# Fitting a helical minibinder to a MarR family regulator

A methionine lay among the nonpolar side chains of this binding site, flanked by a phenylalanine, a valine and a leucine, with charged residues farther out. It belonged to the target, a MarR family winged helix-turn-helix transcriptional regulator from Mycobacteroides abscessus.

Target sequence: MNDVRQTERADLPVAWLLELLGNNLRGLMDEALRELGLSPTEFVCLMLLDAQPGLSSSALAREAAVSCQTIDQTVQGLEDSGMVNGRTSKLVRPTALSLKGRRYLRQAQRKIVAAERAATVNLTARERKKLKHMLAQSISADVAGNSIGKLDDG

Starting binder, 65 residues: SLMMFFLYLRWRISQIKDPKKKLRSAKHLLAHAQFIAKNSKNKRKKKEAKAFTRFIKRYIKKLQQ

In silico complex, binder last:
């Protein structure tokens, strides 16, 4: 009754279908992080430290596009939970992922991959590959403009 | 967040075995970030895209070494 049947959804414009699928994917990714108790900012910090070990707090803030205050609070929380290596009595040290932090990051990455797959769970592997190719063909290198140009006859 | 999604995509690209495909995919991601940095009306997304553009350019340079 409240359900849009699969064949009826196929009558919807492509733009609406893309929006619906994108929203579902984002929701599944958000849920994956919530299950691990990771905030989006914490996940971003873990990802950046994995990719660029030893970033300073100021570099982290710049790379994450957030305030230094937000990064300082986030890194402190990660240290308290053991996800980044604790500092010695020295006050200045590069931040690095601990073994626990690396393990949590890999678990989060795996959950997000699973969420991506789940967004198309009703498709076979062949259909998923075909969809991927069709999407790639549609969004090729003309991201700054419209390669289709003036297709409407005005 | 857009930054979270961008970093996830870069990580996915790092998992690609074929070096030519990996580099091509990274360049597509750069182009996408540059488009958002230039055209987004959302100030937060624009800022995140600009920061990620710097990140992915460094990554691409590393792949070409």
């Amino acid at each position: 009754m409240n359900d849009v049947r699969q064949t009826e959804r196929a009558d919807l414009p492509v733009a609406w279908l893309l929006e619906l699928l994108g929203n579902n994917l984002r929701g599944l990714m958000d849920e994956a992080l919530r299950e691990l108790g990771l905030s989006p900012t914490e996940f971003v910090c873990l990802m950046l430290l994995d990719a660029q070990p030893g970033l300073s707090s100021s570099a982290l803030a710049r790379e994450a596009a957030v305030s230094c205050q937000t990064i300082d609070q986030t890194v402190q929380g990660l240290e308290d939970s053991g996800m980044v290596n604790g500092r010695t009595s020295k006050l200045v040290r590069p931040t690095a992922l601990s073994l626990k932090g690396r393990r949590y990051l890999r678990q989060a990455q795996r959950k997000i991959v699973a969420a991506e797959r789940a967004a198309t769970v009703n498709l076979t592997a062949r259909e998923r590959k075909k969809l991927k190719h069709m999407l790639a063909q549609s969004i090729s290198a003309d991201v700054a403009g419209n390669s289709i140009g003036k297709l409407d006859d005005g | 967040s857009l930054m979270m999604f961008f970093l996830y995509l870069r990580w996915r690209i790092s998992q690609i075995k074929d070096p030519k495909k990996k580099l091509r995919s990274a360049k597509h991601l750069l182009a996408h970030a540059q488009f958002i940095a230039k055209n987004s009306k959302n100030k937060r997304k624009k800022k995140e895209a600009k920061a990620f553009t710097r990140f992915i350019k460094r990554y691409i340079k590393k792949l070409q070494q």

Every structure and outcome here was computed, and no affinity was measured.

At the start, the binder's first helix lay against that methionine, Met47, and the surrounding surface from Met29 to Glu116. Its third helix reached the target's Leu48, Ala51, Gln52, Glu63 and Ala65. Each step mutated the best design so far and was compared with it.

## Step 1: tryptophan 11 to threonine, arginine 12 to lysine

Predicted binding was far weaker, and both mutations were dropped. In the binder's first helix, Trp11 had touched the target's Met47, Gln109 and Val113 and hydrogen-bonded to Gln109. The small threonine lost Met47 and the hydrogen bond. Since Lys12 preserved the salt bridge to the target's Glu116, position 11 was the likelier cause.

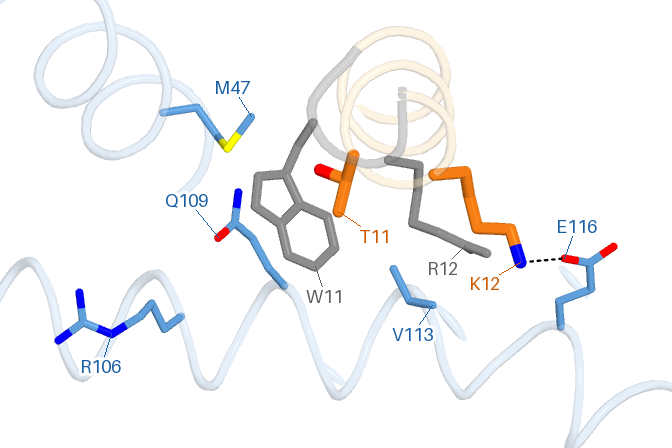
Tryptophan 11 to threonine and arginine 12 to lysine, with old side chains gray, new ones orange, and target residues including Met47, Gln109 and Glu116 blue. Throughout, dashed lines are the polar contacts of just the one model drawn; the text counts only contacts that most of the models share.

## Step 2: phenylalanine 5 to methionine, arginine 10 to tyrosine, phenylalanine 35 to valine

This combination was predicted to boost binding and was carried forward. The binder's Arg10 had only grazed the target's Ala51, whereas Tyr10 rested against it, plausibly because a flat ring covers a methyl group well. Met5 retained the contact with the target's Met29, and position 35, in the second helix, made no lasting contact either way. No mutation could be credited alone.

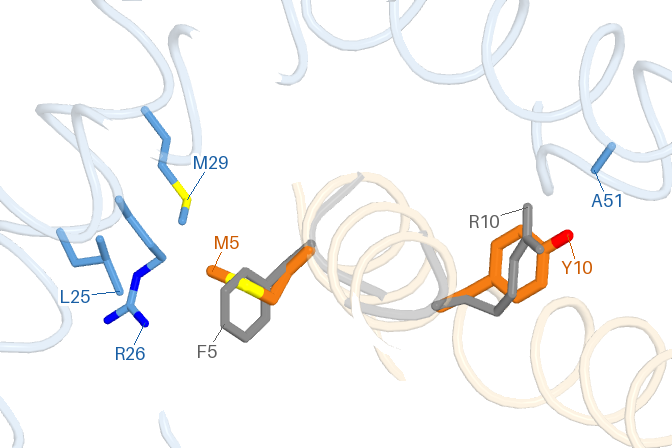
Phenylalanine 5 to methionine and arginine 10 to tyrosine, with the target's Met29 and Ala51.

## Step 3: leucine 7 to phenylalanine, arginine 58 to lysine

The variant scored level with the best design so far and was not kept. The binder's Phe7 met the same target residues as leucine had: Val44, Met47 and Leu48. In the third helix, Lys58 maintained the salt bridge to the target's Glu63. Both mutations conserved the local chemistry.

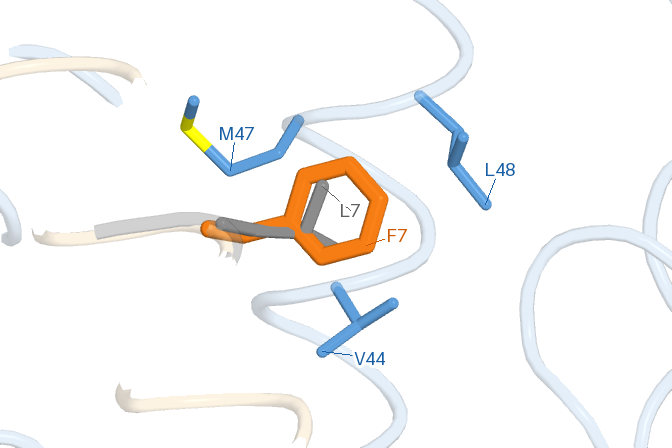
Leucine 7 to phenylalanine, with the target's Val44, Met47 and Leu48.

## Step 4: methionine 3 to glycine, lysine 41 to isoleucine, phenylalanine 55 to tyrosine

These mutations were predicted to diminish binding greatly and were discarded. Lacking a side chain, the binder's Gly3 lost the target's Ala64 and scarcely reached Val44. Tyr55 kept the target's Leu48 but gave up Ala51 and Gln52, while Tyr10 also left Ala51. Binder loop position 41 had no stable partner, so thinner packing in both contacting helices probably explained the loss.

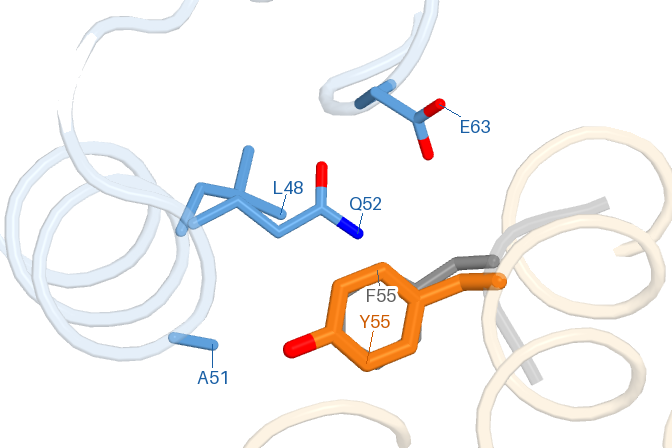
Phenylalanine 55 to tyrosine, with the target's Leu48, Ala51 and Gln52.

## Step 5: valine 35 to phenylalanine, threonine 53 to isoleucine

Predicted binding was essentially unchanged, and neither mutation was retained. The binder's restored Phe35 merely brushed the target's Ala144 and Gly149, and position 53, in the third helix, stayed out of contact. The added nonpolar bulk apparently found little to cover.

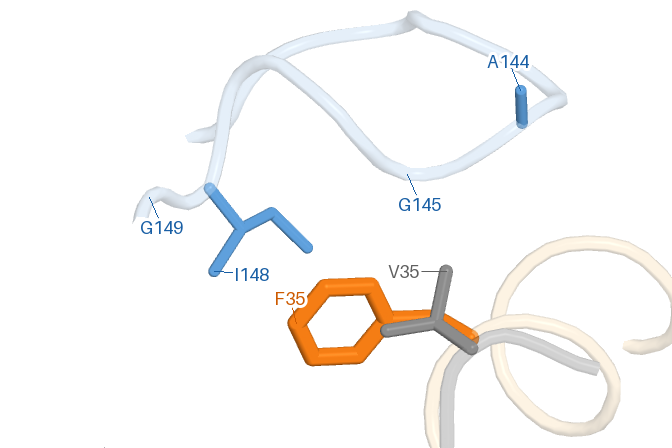
Valine 35 to phenylalanine, with the target's Ala144 and Gly149.

## Step 6: serine 40 to threonine, glutamate 48 to glutamine

This pair scored about the same as the best design so far, which stayed in place. Binder loop position 40 engaged nothing consistently. In the third helix, Gln48 leaned on the target's Ala65 just as glutamate had, suggesting that the contact did not depend on charge.

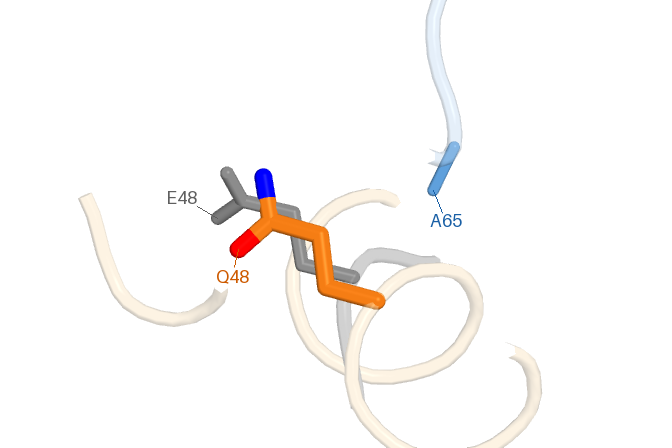
Glutamate 48 to glutamine, with the target's Ala65.

## Step 7: tryptophan 11 to isoleucine, arginine 44 to glutamine

Predicted binding was stronger, and both mutations were adopted. The binder's Ile11 gave up the target's Val113 and the hydrogen bond to Gln109, but still lay against Met47 and Gln109. In the third helix, Gln44 preserved arginine's hydrogen bond to the backbone of the target's Ala65.

The binder also shifted. Its Tyr10, Ala51 and Arg54 gained contacts, the first with the target's Met47 and the other two with Glu63, while Met5, Leu7 and Tyr8 each lost one. A compact, nonpolar residue at 11 may have permitted a better seating, although the two mutations were not separated.

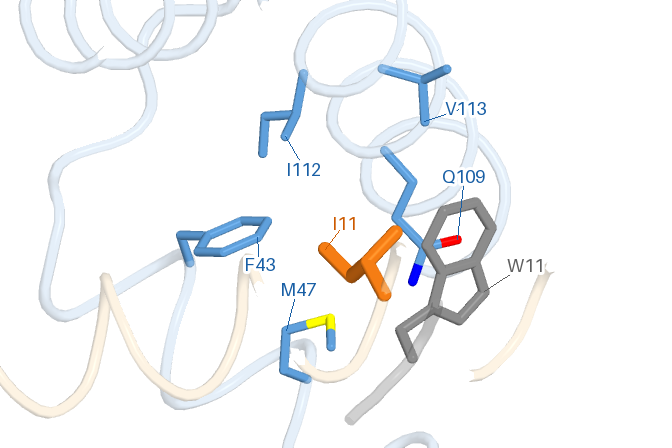
Tryptophan 11 to isoleucine, with the target's Met47, Gln109 and Val113.

## Step 8: isoleucine 11 to threonine, arginine 54 to proline

The variant scored far below the best design so far and was dropped. The binder's Thr11 again touched the target's Gln109 and Val113 but missed Met47. Arg54, though close to the target's positive Arg62, had formed a salt bridge with Glu63. Proline removed that bridge and may have distorted the third helix, whose Gln44 lost its hydrogen bond. Either mutation could have been costly.

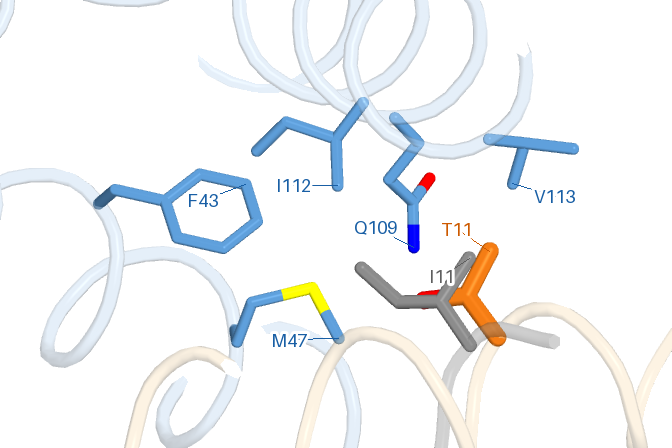
Isoleucine 11 to threonine, with the target's Met47, Gln109 and Val113.

## Step 9: histidine 32 to tyrosine, glutamine 44 to methionine, phenylalanine 55 to leucine

Together these were predicted to diminish binding, so none was kept. In the binder's second helix, Tyr32 lost histidine's contact with the target's Ile148. The Met44 side chain could not donate a hydrogen bond to the target's Ala65, and the smaller Leu55 only skimmed the target's Leu48 and Ala51. The cost may have been shared.

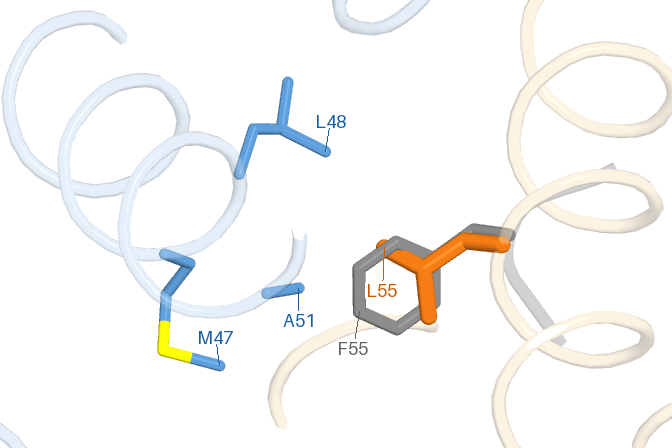
Phenylalanine 55 to leucine, with the target's Leu48 and Ala51.

## Step 10: arginine 12 to tyrosine, glutamine 15 to arginine

The pair scored above the best design so far and was carried forward. The binder's Arg12 had touched the target's Val113 and formed a salt bridge with Glu116. Tyr12 instead lay across Ile112, Val113 and Glu116, hydrogen-bonding to the backbone of Ile112 and Glu116. Arg15 settled on Val113, which glutamine had hardly reached.

The binder's Tyr8 also gained the target's Arg26 and Leu33, plus a hydrogen bond to Asp30. Broader packing and new hydrogen bonds along the first helix seemed to outweigh the lost salt bridge.

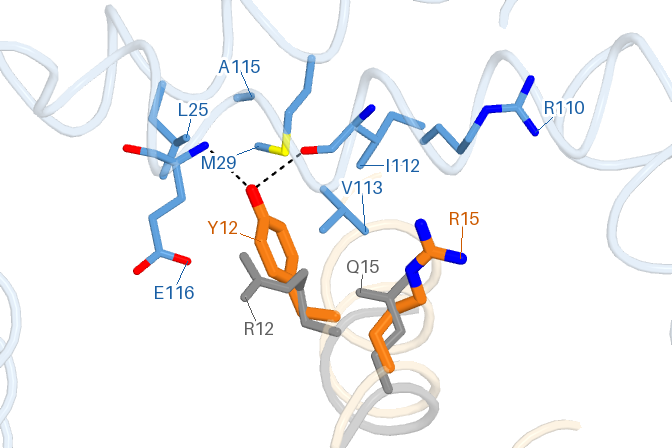
Arginine 12 to tyrosine and glutamine 15 to arginine, with the target's Ile112, Val113 and Glu116.

## Step 11: methionine 4 to phenylalanine, lysine 41 to arginine, alanine 51 to phenylalanine

Predicted binding was much weaker, and the variant was discarded. The binder's Met4 had fitted against the target's Pro40 and Phe43, and its Ala51 against Glu63, while Lys41 had no regular partner. The variant could not be placed reliably, so crowding by the two rigid rings remained a conjecture.

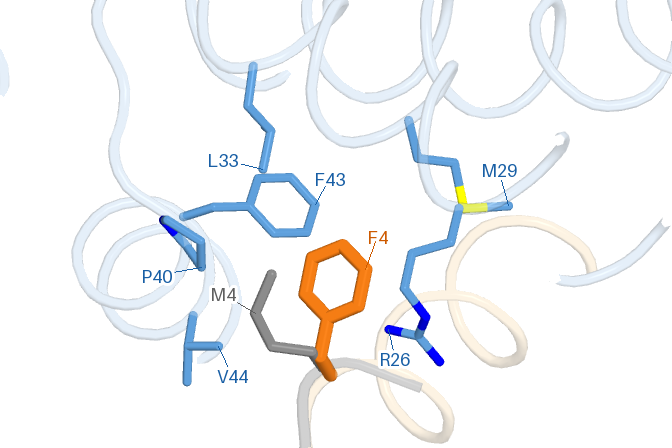
Methionine 4 to phenylalanine, with the target's Pro40 and Phe43.

## Step 12: tyrosine 8 to isoleucine, glutamine 44 to phenylalanine

This design scored below the best design so far and was set aside. The binder's Tyr8 had spanned the target's Arg26, Met29, Leu33, Phe43 and Ile112 and hydrogen-bonded to Asp30. Isoleucine, shorter and without a hydroxyl, kept only Met29 and Ile112. The binder's Phe44 lost the hydrogen bond to the target's Ala65, and both Ile11 and Tyr12 lost packing against Ile112, so the damage probably had several sources.

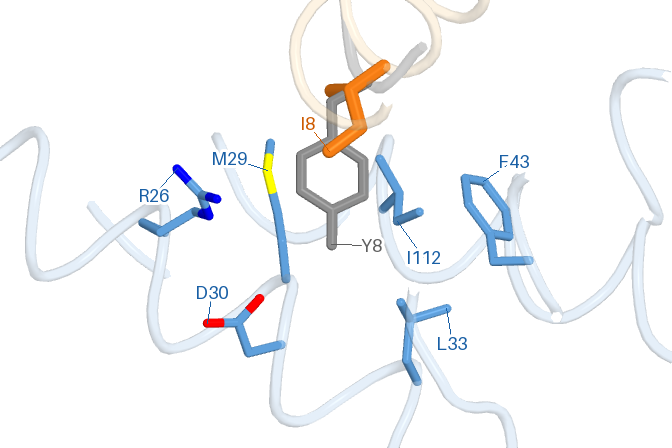
Tyrosine 8 to isoleucine, with the target's Met29, Asp30, Leu33 and Ile112.

## Step 13: tyrosine 10 to glutamine, phenylalanine 55 to tyrosine, arginine 58 to lysine

The trio was predicted to diminish binding sharply and was not retained. The binder's Tyr10 had covered the target's Met47, Phe55 had covered Leu48 and Ala51, and Arg58 had engaged Gln52 and Glu63. No trustworthy pose emerged to explain the result. Lys58 had been tolerated in step 3, which cast more suspicion on the added polarity at 10 and 55.

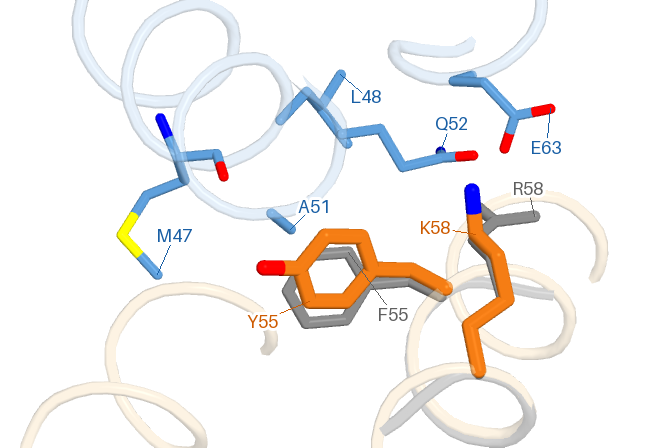
Arginine 58 to lysine and phenylalanine 55 to tyrosine, laid onto the earlier design's pose, with the target's Leu48, Ala51, Gln52 and Glu63.

## Step 14: isoleucine 11 to tyrosine, valine 35 to phenylalanine, lysine 47 to tryptophan

Predicted binding was weaker, and the mutations were dropped. By now the binder's Ile11 sat among the target's Phe43, Met47, Gln109 and Ile112, but tyrosine reached only Gln109 and Val113. The binder shifted, pulling Tyr8 from the target's Arg26, Asp30 and Leu33, and Phe35 lost valine's contact with Ile148. In the third helix, Trp47 added the target's Val66 to its Ala65 contact, apparently too little to compensate.

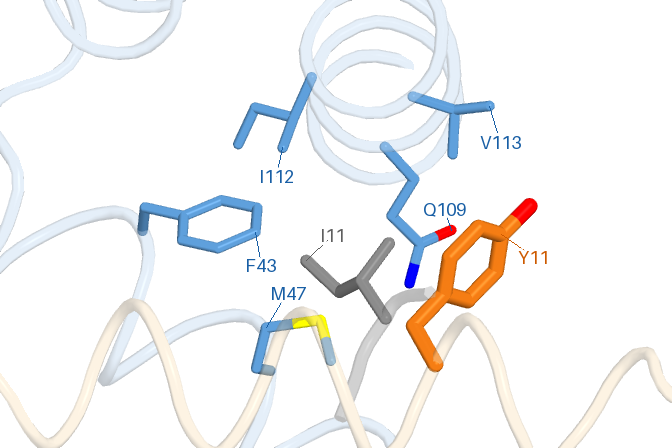
Isoleucine 11 to tyrosine, with the target's Phe43, Met47, Gln109 and Ile112.

## Step 15: isoleucine 11 to lysine, lysine 41 to glutamate, arginine 54 to glutamate

This variant scored well below the best design so far and went no further. The binder's Lys11 found a salt bridge with the target's Asp50 but abandoned Phe43, Met47 and Ile112. Glu54 lost the bridge to the target's Glu63, which would be expected to repel it, and Glu41 made no lasting contact. As the pose moved, Tyr8 left the target's Arg26, Met29 and Asp30. One new ion pair seemed a poor exchange for these losses.

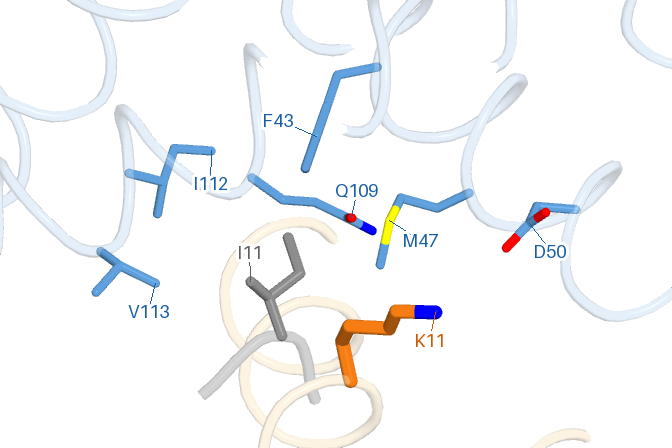
Isoleucine 11 to lysine, with the target's Phe43, Met47, Asp50 and Ile112.

## Step 16: methionine 4 to glutamine, leucine 7 to lysine

Predicted binding was far weaker, and neither mutation was kept. The binder's Gln4 retained the target's Pro40 and hydrogen-bonded to Asp30, but lost Phe43. Lys7 lay against the target's Phe43, Val44 and Met47, the last two being leucine's former partners. Contacts persisted, so the likely penalty was the burial of polar and charged groups on a nonpolar surface.

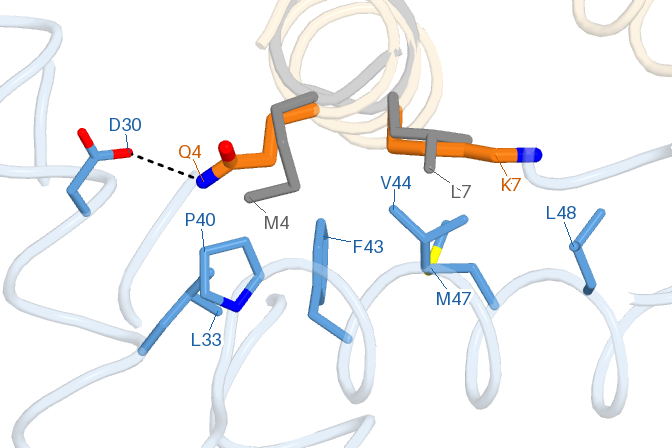
Methionine 4 to glutamine and leucine 7 to lysine, with the target's Asp30, Pro40, Phe43, Val44 and Met47.

## The resulting design

The best design overall came from step 10 and carried the mutations of steps 2, 7 and 10. Its predicted binding was far stronger than the starting binder's, and its interface was modelled with confidence.

Final sequence: SLMMMFLYLYIYISRIKDPKKKLRSAKHLLAHAQVIAKNSKNKQKKKEAKAFTRFIKRYIKKLQQ

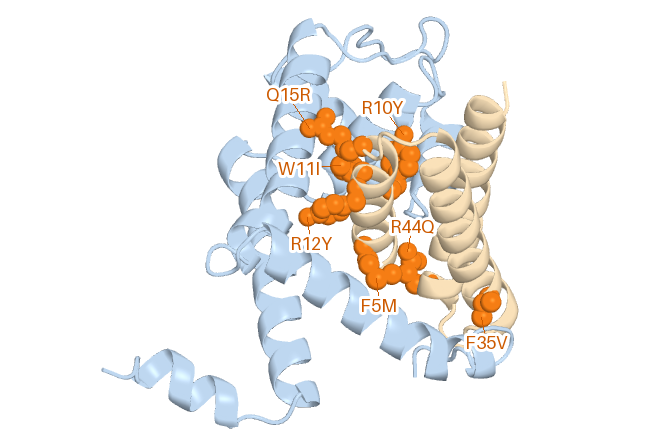
The final complex, with the target pale blue, the binder pale orange and side chains that differ from the start as orange spheres.

## What this target wants from a binder

Because mutations came in groups, these preferences were inferences. In the binder's first helix, the predictions favored nonpolar side chains against the target's Pro40, Phe43, Val44 and Met47: methionine at 3 and 4, leucine or phenylalanine at 7, and isoleucine at 11. Threonine, tyrosine and lysine at 11 all lost Met47 and appeared only in lower-scoring designs. Tyrosines suited the margins, with Tyr10 covering Met47 and Tyr8 and Tyr12 combining packing with hydrogen bonds, while Arg15 lay on the target's Val113.

In the third helix, the predictions favored a hydrogen-bond donor at 44 for the target's Ala65 backbone, positive residues at 54 and 58 near Glu63, and phenylalanine at 55 over the target's Leu48 and Ala51. They disfavored designs that put polar or charged groups on the nonpolar center, bulky rings at binder positions 4 and 51 together, or proline or glutamate at 54.